User: Which surface of the target, an RNA-binding protein from Chitinophagaceae, does this minibinder cover?

Target: MRLVIYHLDAVVDQEALAAHFTSYGPVASAEIAQDAFTGLSRGFGYVELGDAEGQRAIEALNGSTWHGHSIVVEEAPEVRVQKGSYKVGNGAVWTPRTRRR

Starting binder: GPYEELLRRFYEFAENFLDQLYEIASTSSSPRVARKARKYMHLVEEFTRYLLENLGPRYLGEIDEAYNEMLEFYREFIREVLEDQ

In silico complex, binder last:
């Protein structure tokens, strides 16, 4: 299960994010979304856990206070394939998301 | 080269859009607007990650298409916010 976590304080780096979720089970990956030019945190990130562990983490942590912020913890939505798709390089077909389906 | 310049312009727009979304998600008095801003933060991040994994110098035309798609994300977000006010 891939989680997205919003409203992270700027002091939360990848290691702090991983450590915060370790009590729910092994953390397969953790990352902070970063500004491409400055490297500073964008205030959100991702954690990958097992499915049961991820569900428990959501129930325990969503809406909790961490470093003075009420964080949001959710399962990360998949980007859906929609009309107007196009191929990018040798990768999978990227399909522009259309509003509402 | 021209690939690096187009990619730089794409990221400048994407980072400015993400900065606006972060501000809205953090400061909006509407939970619905804040939730929409968070949704678009995730969508923009996933789109840019996908492009980085798959774009290279041979795909200059695809950078232009990606930039237009990012503009559509921006227009969709603005429309959704205005419809809810």
């Amino acid at each position: 299960m891939r989680l997205v976590i919003y409203h992270l304080d700027a002091v939360v780096d990848q290691e702090a994010l991983a450590a915060h979720f370790t009590s729910y089970g092994p953390v397969a990956s953790a990352e902070i979304a970063q500004d491409a030019f400055t490297g500073l945190s964008r205030g959100f990130g991702y954690v990958e856990l097992g499915d049961a562990e991820g569900q428990r983490a959501i129930e325990a942590l969503n809406g909790s206070t961490w470093h003075g912020h009420s964080i949001v913890v959710e399962e990360a939505p998949e980007v859906r394939v929609q009309k107007g798709s196009y191929k990018v390089g040798n990768g999978a077909v990227w399909t522009p998301r259309t509003r509402r389906r | 080269g021209p690939y690096e310049e187009l990619l730089r312009r794409f990221y400048e727009f994407a980072e400015n859009f993400l900065d606006q979304l972060y501000e809205i998600a953090s400061t909006s008095s509407s939970p619905r607007v804040a939730r929409k801003a968070r949704k678009y933060m995730h969508l923009v991040e996933e789109f840019t990650r996908y492009l980085l994994e798959n774009l290279g110098p041979r795909y200059l035309g695809e950078i232009d298409e990606a930039y237009n798609e990012m503009l559509e994300f921006y227009r969709e977000f603005i429309r959704e916010v205005l419809e809810d006010q």

Model: It covers a sheet bearing the target's Tyr6, Glu31, Phe44 and Tyr46, the loop from Asp35 to Arg42, and part of the tail. The binder's first helix meets the loop, and its second crosses the sheet. All structures and outcomes here are computer predictions, not measurements.

User: What happens with tyrosine in place of the binder's Glu12 and proline in place of Glu76?

Model: The variant is predicted to bind far worse, with no reliable placement. Originally, Glu12 rests against the target's Phe37 and Glu76 pairs with its Arg97. Proline may also disrupt the third helix.

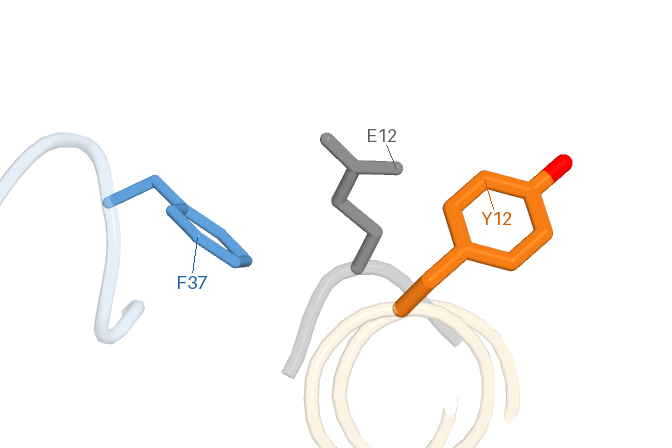
Tyrosine in place of Glu12 near Phe37, with the old side chain gray, the new orange and target residues blue. These views use one predicted model apiece and draw its polar contacts as dashes; some don't hold up in repeat predictions, and the text doesn't count them.

User: What about isoleucine in place of His42 and glutamine in place of Leu43?

Model: This underperforms the start in silico, and its position is uncertain. His42 hydrogen-bonds to the target's Tyr46 and Pro77 backbone, which isoleucine's side chain cannot do. Leu43 only grazes the target's Val79.

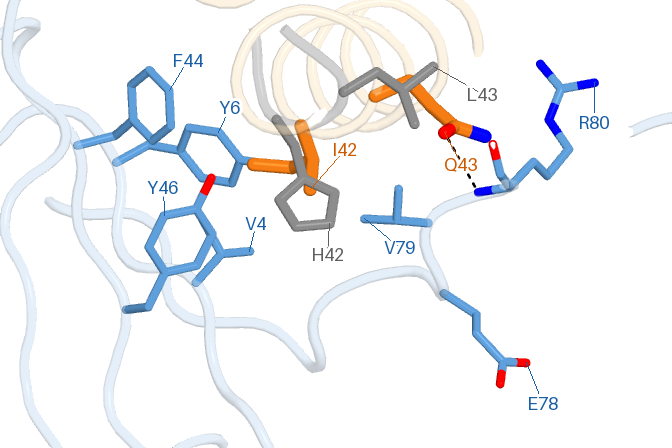
Isoleucine at 42 and glutamine at 43, with the target's Tyr46 and Val79.

User: And arginine in place of Glu15, aspartate in place of Glu45 and arginine in place of Asn54?

Model: Predicted binding is worse, without a dependable pose. Glu15 forms a salt bridge with the target's Arg42, which arginine would probably repel. Glu45's sheet contacts and Asn54's tail contacts are also at stake.

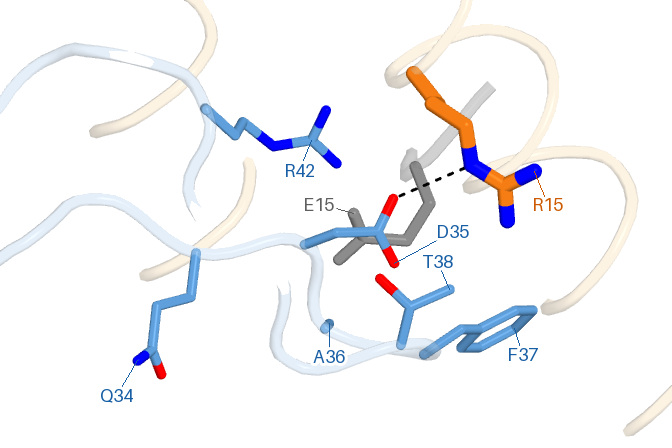
Arginine at 15, with the target's Asp35 and Arg42.

User: How about tryptophan in place of Glu45 and asparagine in place of Arg49?

Model: The pair outperforms the start in silico and becomes the running best. Glu45 puts a negative charge near the target's Glu31. Tryptophan removes it and spreads across the target's Ala33, Gln34, Arg42, Phe44 and Tyr46, plausibly suiting this aromatic patch. Asn49 gives up the salt bridge to Glu31 but also ends a like-charge encounter with the target's Arg2. The binder shifts, shedding some loop contacts.

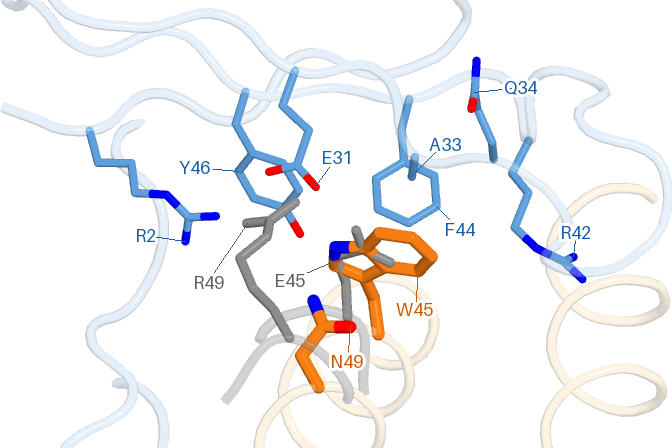
Tryptophan at 45 and asparagine at 49, with the target's Glu31, Phe44 and Tyr46.

User: Building on that, what of isoleucine in place of Ala25, tyrosine in place of Ser26 and methionine in place of Phe73?

Model: They are predicted to bind worse. Tyr26 leans on the target's His7, which serine only brushes, while positions 25 and 73 remain marginal. The contacts don't explain the decline.

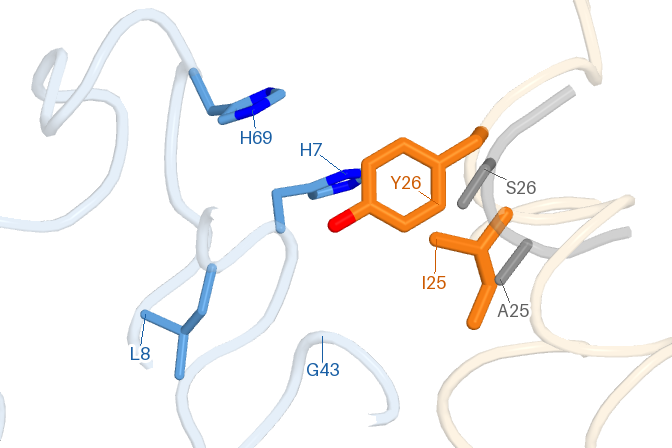
Isoleucine at 25 and tyrosine at 26, with the target's His7.

User: What do asparagine in place of His42 and histidine in place of Phe47 do?

Model: They underperform badly in silico, leaving no trustworthy pose. Asparagine can hydrogen-bond but lacks His42's ring, which lies against the target's Tyr46 and Pro77. Phe47 sits against the target's Tyr86 and Trp94, so either loss could matter.

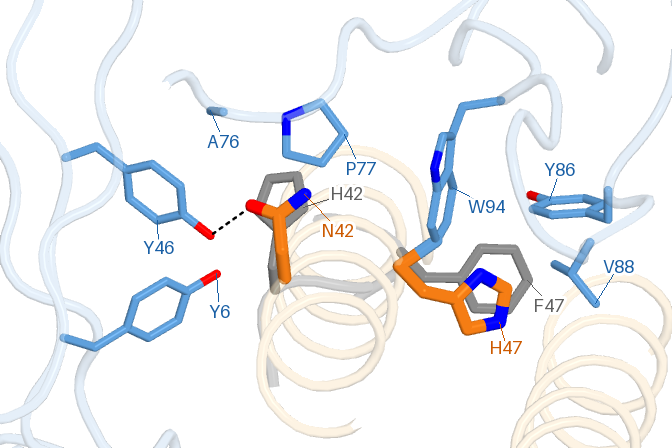
Asparagine at 42 and histidine at 47, with the target's Tyr46, Pro77, Tyr86 and Trp94.

User: Suppose we put tryptophan in place of Glu15, proline in place of Leu18 and tryptophan in place of Phe47?

Model: Far worse binding is predicted, and no clear pose emerges. Glu15 and Leu18 both engage the target's Arg42. The edits remove that acid, risk kinking the first helix and enlarge a ring facing the tail.

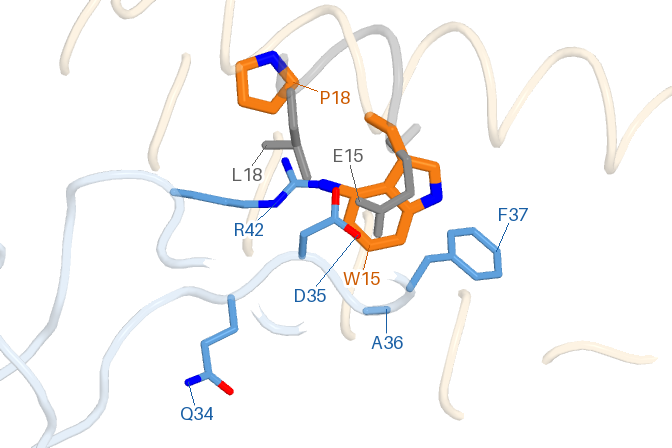
Tryptophan at 15 and proline at 18, with the target's Phe37 and Arg42.

User: And threonine in place of Glu46 with lysine in place of Glu62?

Model: This is predicted to bind better, making it the running best. Thr46 gives up a salt bridge with the target's Arg2 but keeps touching Val79 and adds Trp94. Position 62, previously unengaged, now lies against the target's Tyr86 and hydrogen-bonds to it through the binder's backbone. The shifted pose may fit the tail better.

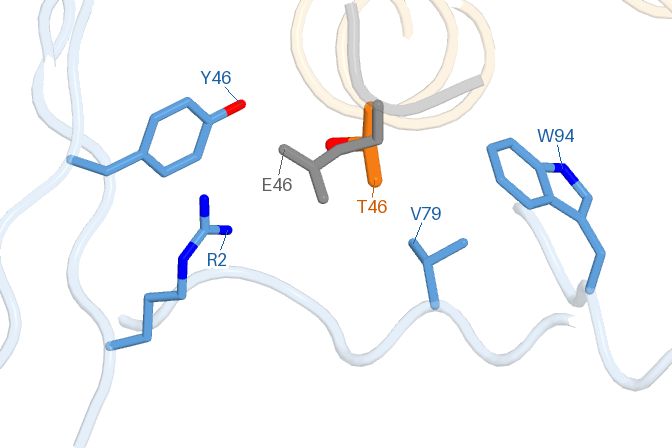
Threonine at 46, with the target's Arg2, Val79 and Trp94.

User: How does histidine in place of Arg38 fare, with tyrosine in place of Glu80?

Model: It underperforms by a wide margin in silico. His38 keeps the backbone hydrogen bond to the target's Tyr6 and adds one to His7, but loses arginine's contact with Val72. Position 80 stays unengaged, so arginine's reach may matter.

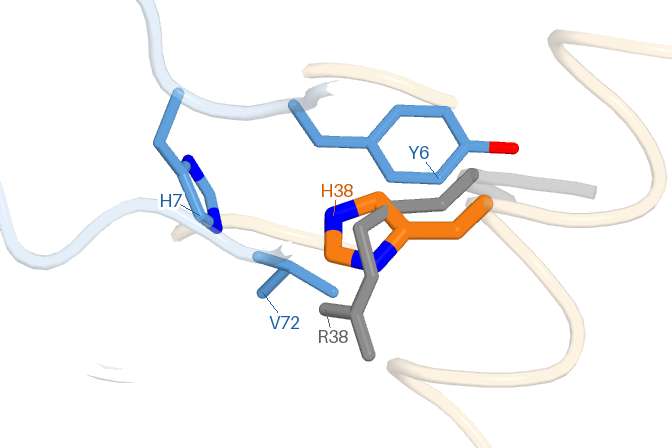
Histidine at 38, with the target's Tyr6, His7 and Val72.

User: What about leucine in place of Tyr11, arginine in place of Leu43 and arginine in place of Glu65?

Model: Together they outperform the running best in silico and replace it. Leu11 meets the target's Ala36 and Phe37 as tyrosine does, Arg43 just skims Val79, and Arg65 loses a faint touch on Tyr86. The binder moves, but these contacts leave the gain unexplained.

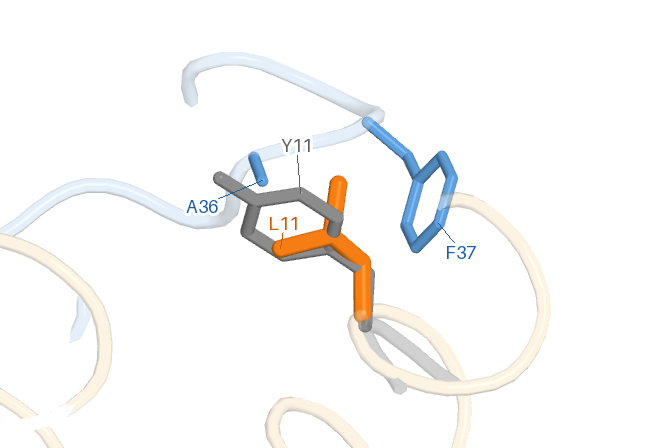
Leucine at 11, with the target's Ala36 and Phe37.

User: And histidine in place of Phe47 with lysine in place of Ala66?

Model: The prediction is for worse binding. Position 47 loses its light contact with the target's Trp94, as the binder's Tyr50 also leaves that residue. Lys66 only brushes the target's Val81 and Gln82, perhaps too little to compensate.

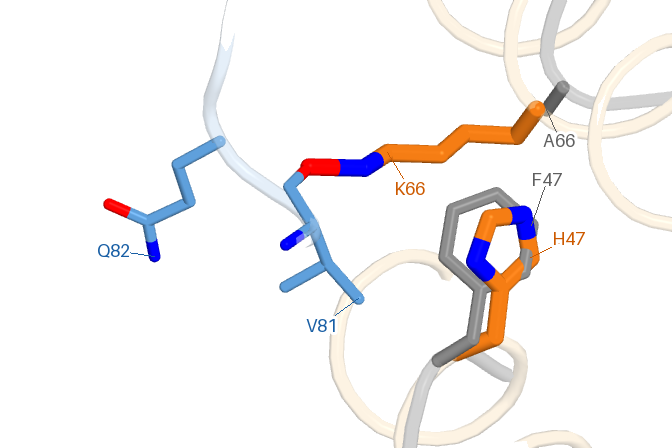
Lysine at 66 and histidine at 47, with the target's Val81 and Gln82.

User: What follows from glutamate in place of Leu18, aspartate in place of Arg38 and serine in place of Arg43?

Model: The design is predicted to bind much worse and has no convincing placement. Leu18 lies against the target's Arg42, Arg38 against Tyr6 and Val72, and Arg43 near Val79. Acids at 18 and 38 may supply too little nonpolar surface.

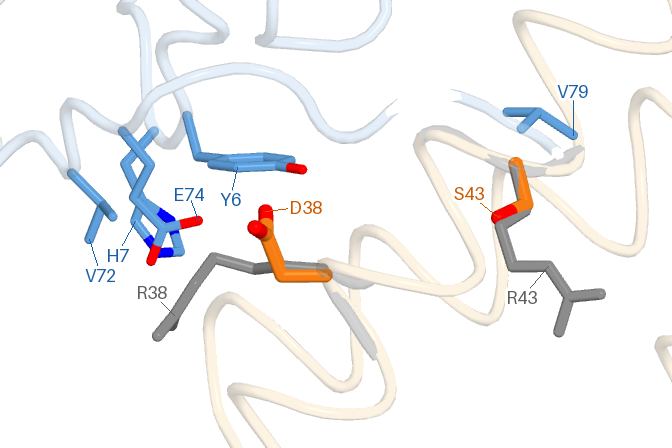
Aspartate at 38 and serine at 43, with the target's Tyr6, Val72 and Val79.

User: How about valine in place of Leu11 and phenylalanine in place of Tyr22?

Model: Predicted binding is about the same, so the running best stays. Val11 keeps the target's Phe37 but loses Ala36, and Phe22 loosens against Arg42. New contacts with the target's Tyr86 and Gln82 may offset this.

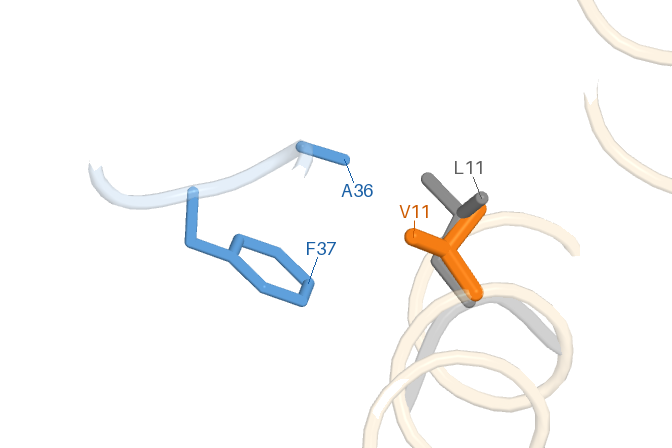
Valine at 11, with the target's Ala36 and Phe37.

User: And isoleucine in place of Arg38 with methionine in place of Glu72?

Model: That underperforms heavily in silico, with the pose unresolved. Glu72 has no lasting target contact, so suspicion falls on short, branched isoleucine failing to span the target's Tyr6 and Val72.

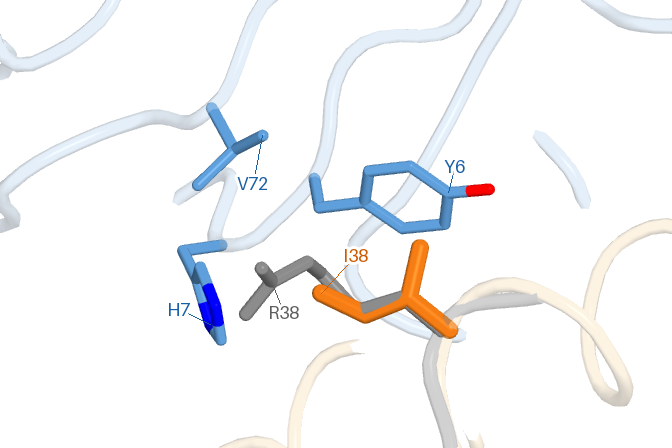
Isoleucine at 38, with the target's Tyr6, His7 and Val72.

User: What of valine in place of Glu15 and glycine in place of Asp19?

Model: Binding is predicted to be far worse, and no pose is credible. Both acids form salt bridges with the target's Arg42, which seem to outweigh their closeness to its Asp35. Glycine may also loosen the helix.

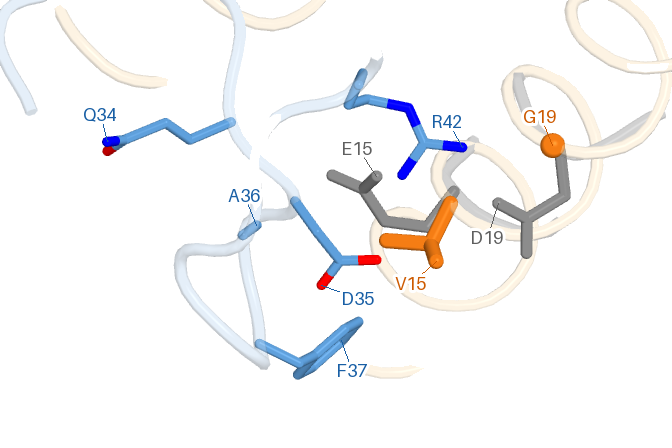
Valine at 15 and glycine at 19, with the target's Asp35 and Arg42.

User: What happens with lysine in place of Asn49 and asparagine in place of Tyr59?

Model: This variant is predicted to bind better and takes over as the running best. Lys49 trades asparagine's contact with the target's Arg99 for a salt bridge with Glu31, a plausible source of the gain. Position 59 stays off the interface, while the binder's Phe47 settles against the target's Tyr86.

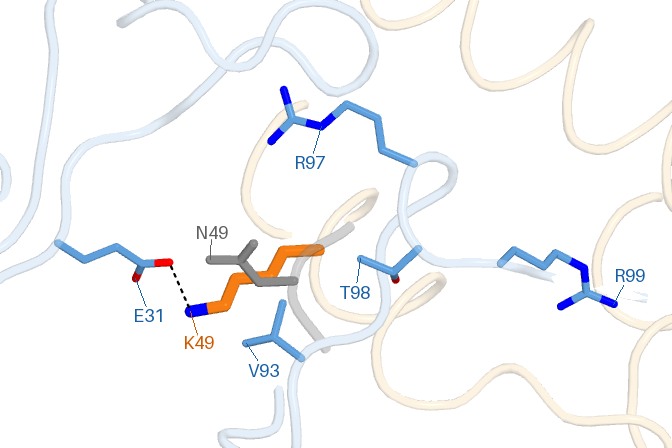
Lysine at 49, with the target's Glu31 and Arg99.

User: And asparagine in place of Lys49, with glutamate in place of Phe73?

Model: It underperforms in silico. Asn49 merely grazes the target's Glu31, and Glu73 scarcely reaches its Tyr86. This supports the salt bridge's value, though losing Phe73 could also contribute.

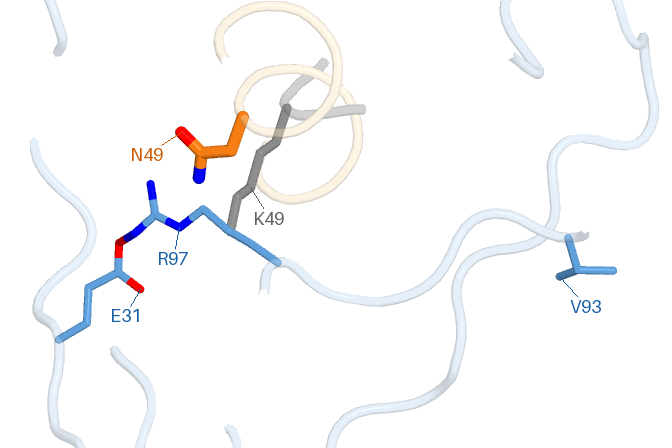
Asparagine at 49, with the target's Glu31.

User: What about arginine in place of Lys39 and histidine in place of Phe47?

Model: The two designs are level in silico, and the running best stands. Position 39 brushes the target's Tyr6 either way, and His47 lets go of its Tyr86. That contact seems dispensable here, so earlier declines involving His47 may reflect the accompanying edits or different backgrounds.

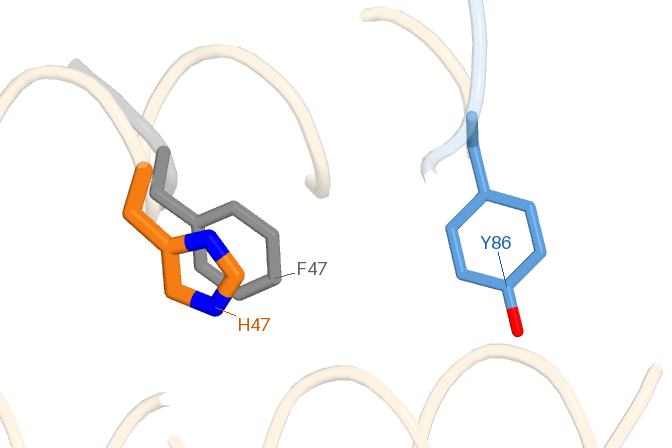
Histidine at 47, with the target's Tyr86.

User: And tyrosine in place of Arg38, with lysine in place of Glu72?

Model: These are predicted to bind far worse. Tyr38 retains the target's Tyr6 but loses His7 and Val72, while Lys72 only skims its Gln82. In the shifted pose, the binder's Met41 also leaves Tyr6. A rigid ring apparently cannot follow arginine's path.

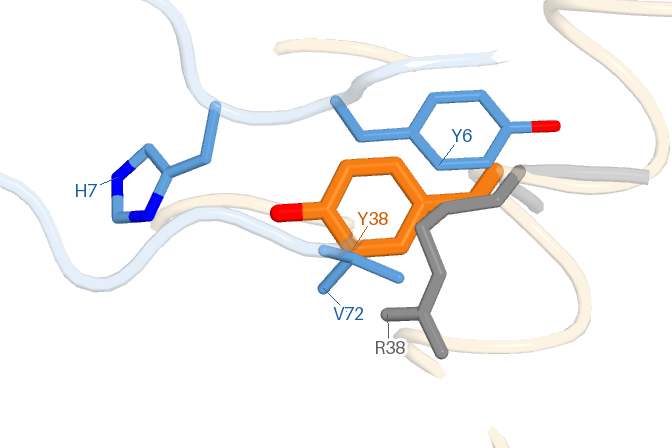
Tyrosine at 38, with the target's Tyr6, His7 and Val72.

User: Which design comes out on top?

Model: The one from the trial introducing Lys49 and Asn59, which also carries Leu11, Arg43, Trp45, Thr46, Lys62 and Arg65. It is predicted to bind far better than the start, with a confidently modelled interface.

Final binder: GPYEELLRRFLEFAENFLDQLYEIASTSSSPRVARKARKYMHRVWTFTKYLLENLGPRNLGKIDRAYNEMLEFYREFIREVLEDQ

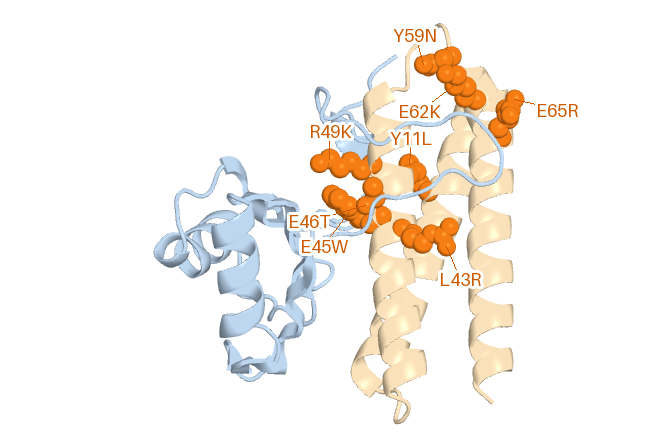
The final complex, with the target pale blue, the binder pale orange and side chains differing from the start as orange spheres.

User: What does this target want from a binder?

Model: Every trial combines edits, so individual roles are inferences. On the sheet, the predictions favor a large aromatic at binder position 45 over the target's Phe44 and Tyr46, with Met41 alongside and lysine at 49 facing Glu31. They favor histidine at 42, hydrogen-bonding to the target's Tyr46 and Pro77 backbone, and long, flexible arginine at 38 across Tyr6, His7 and Val72.

At the loop, they favor acids at binder positions 15 and 19 around the target's Arg42, supported by Leu18, and a nonpolar side chain at 11 against Phe37. Toward the tail, threonine at 46 suits the target's Val79, while position 47 looks more tolerant.

They argue against replacing the binder's Arg38, His42 or Glu15, and against proline or glycine within its helices.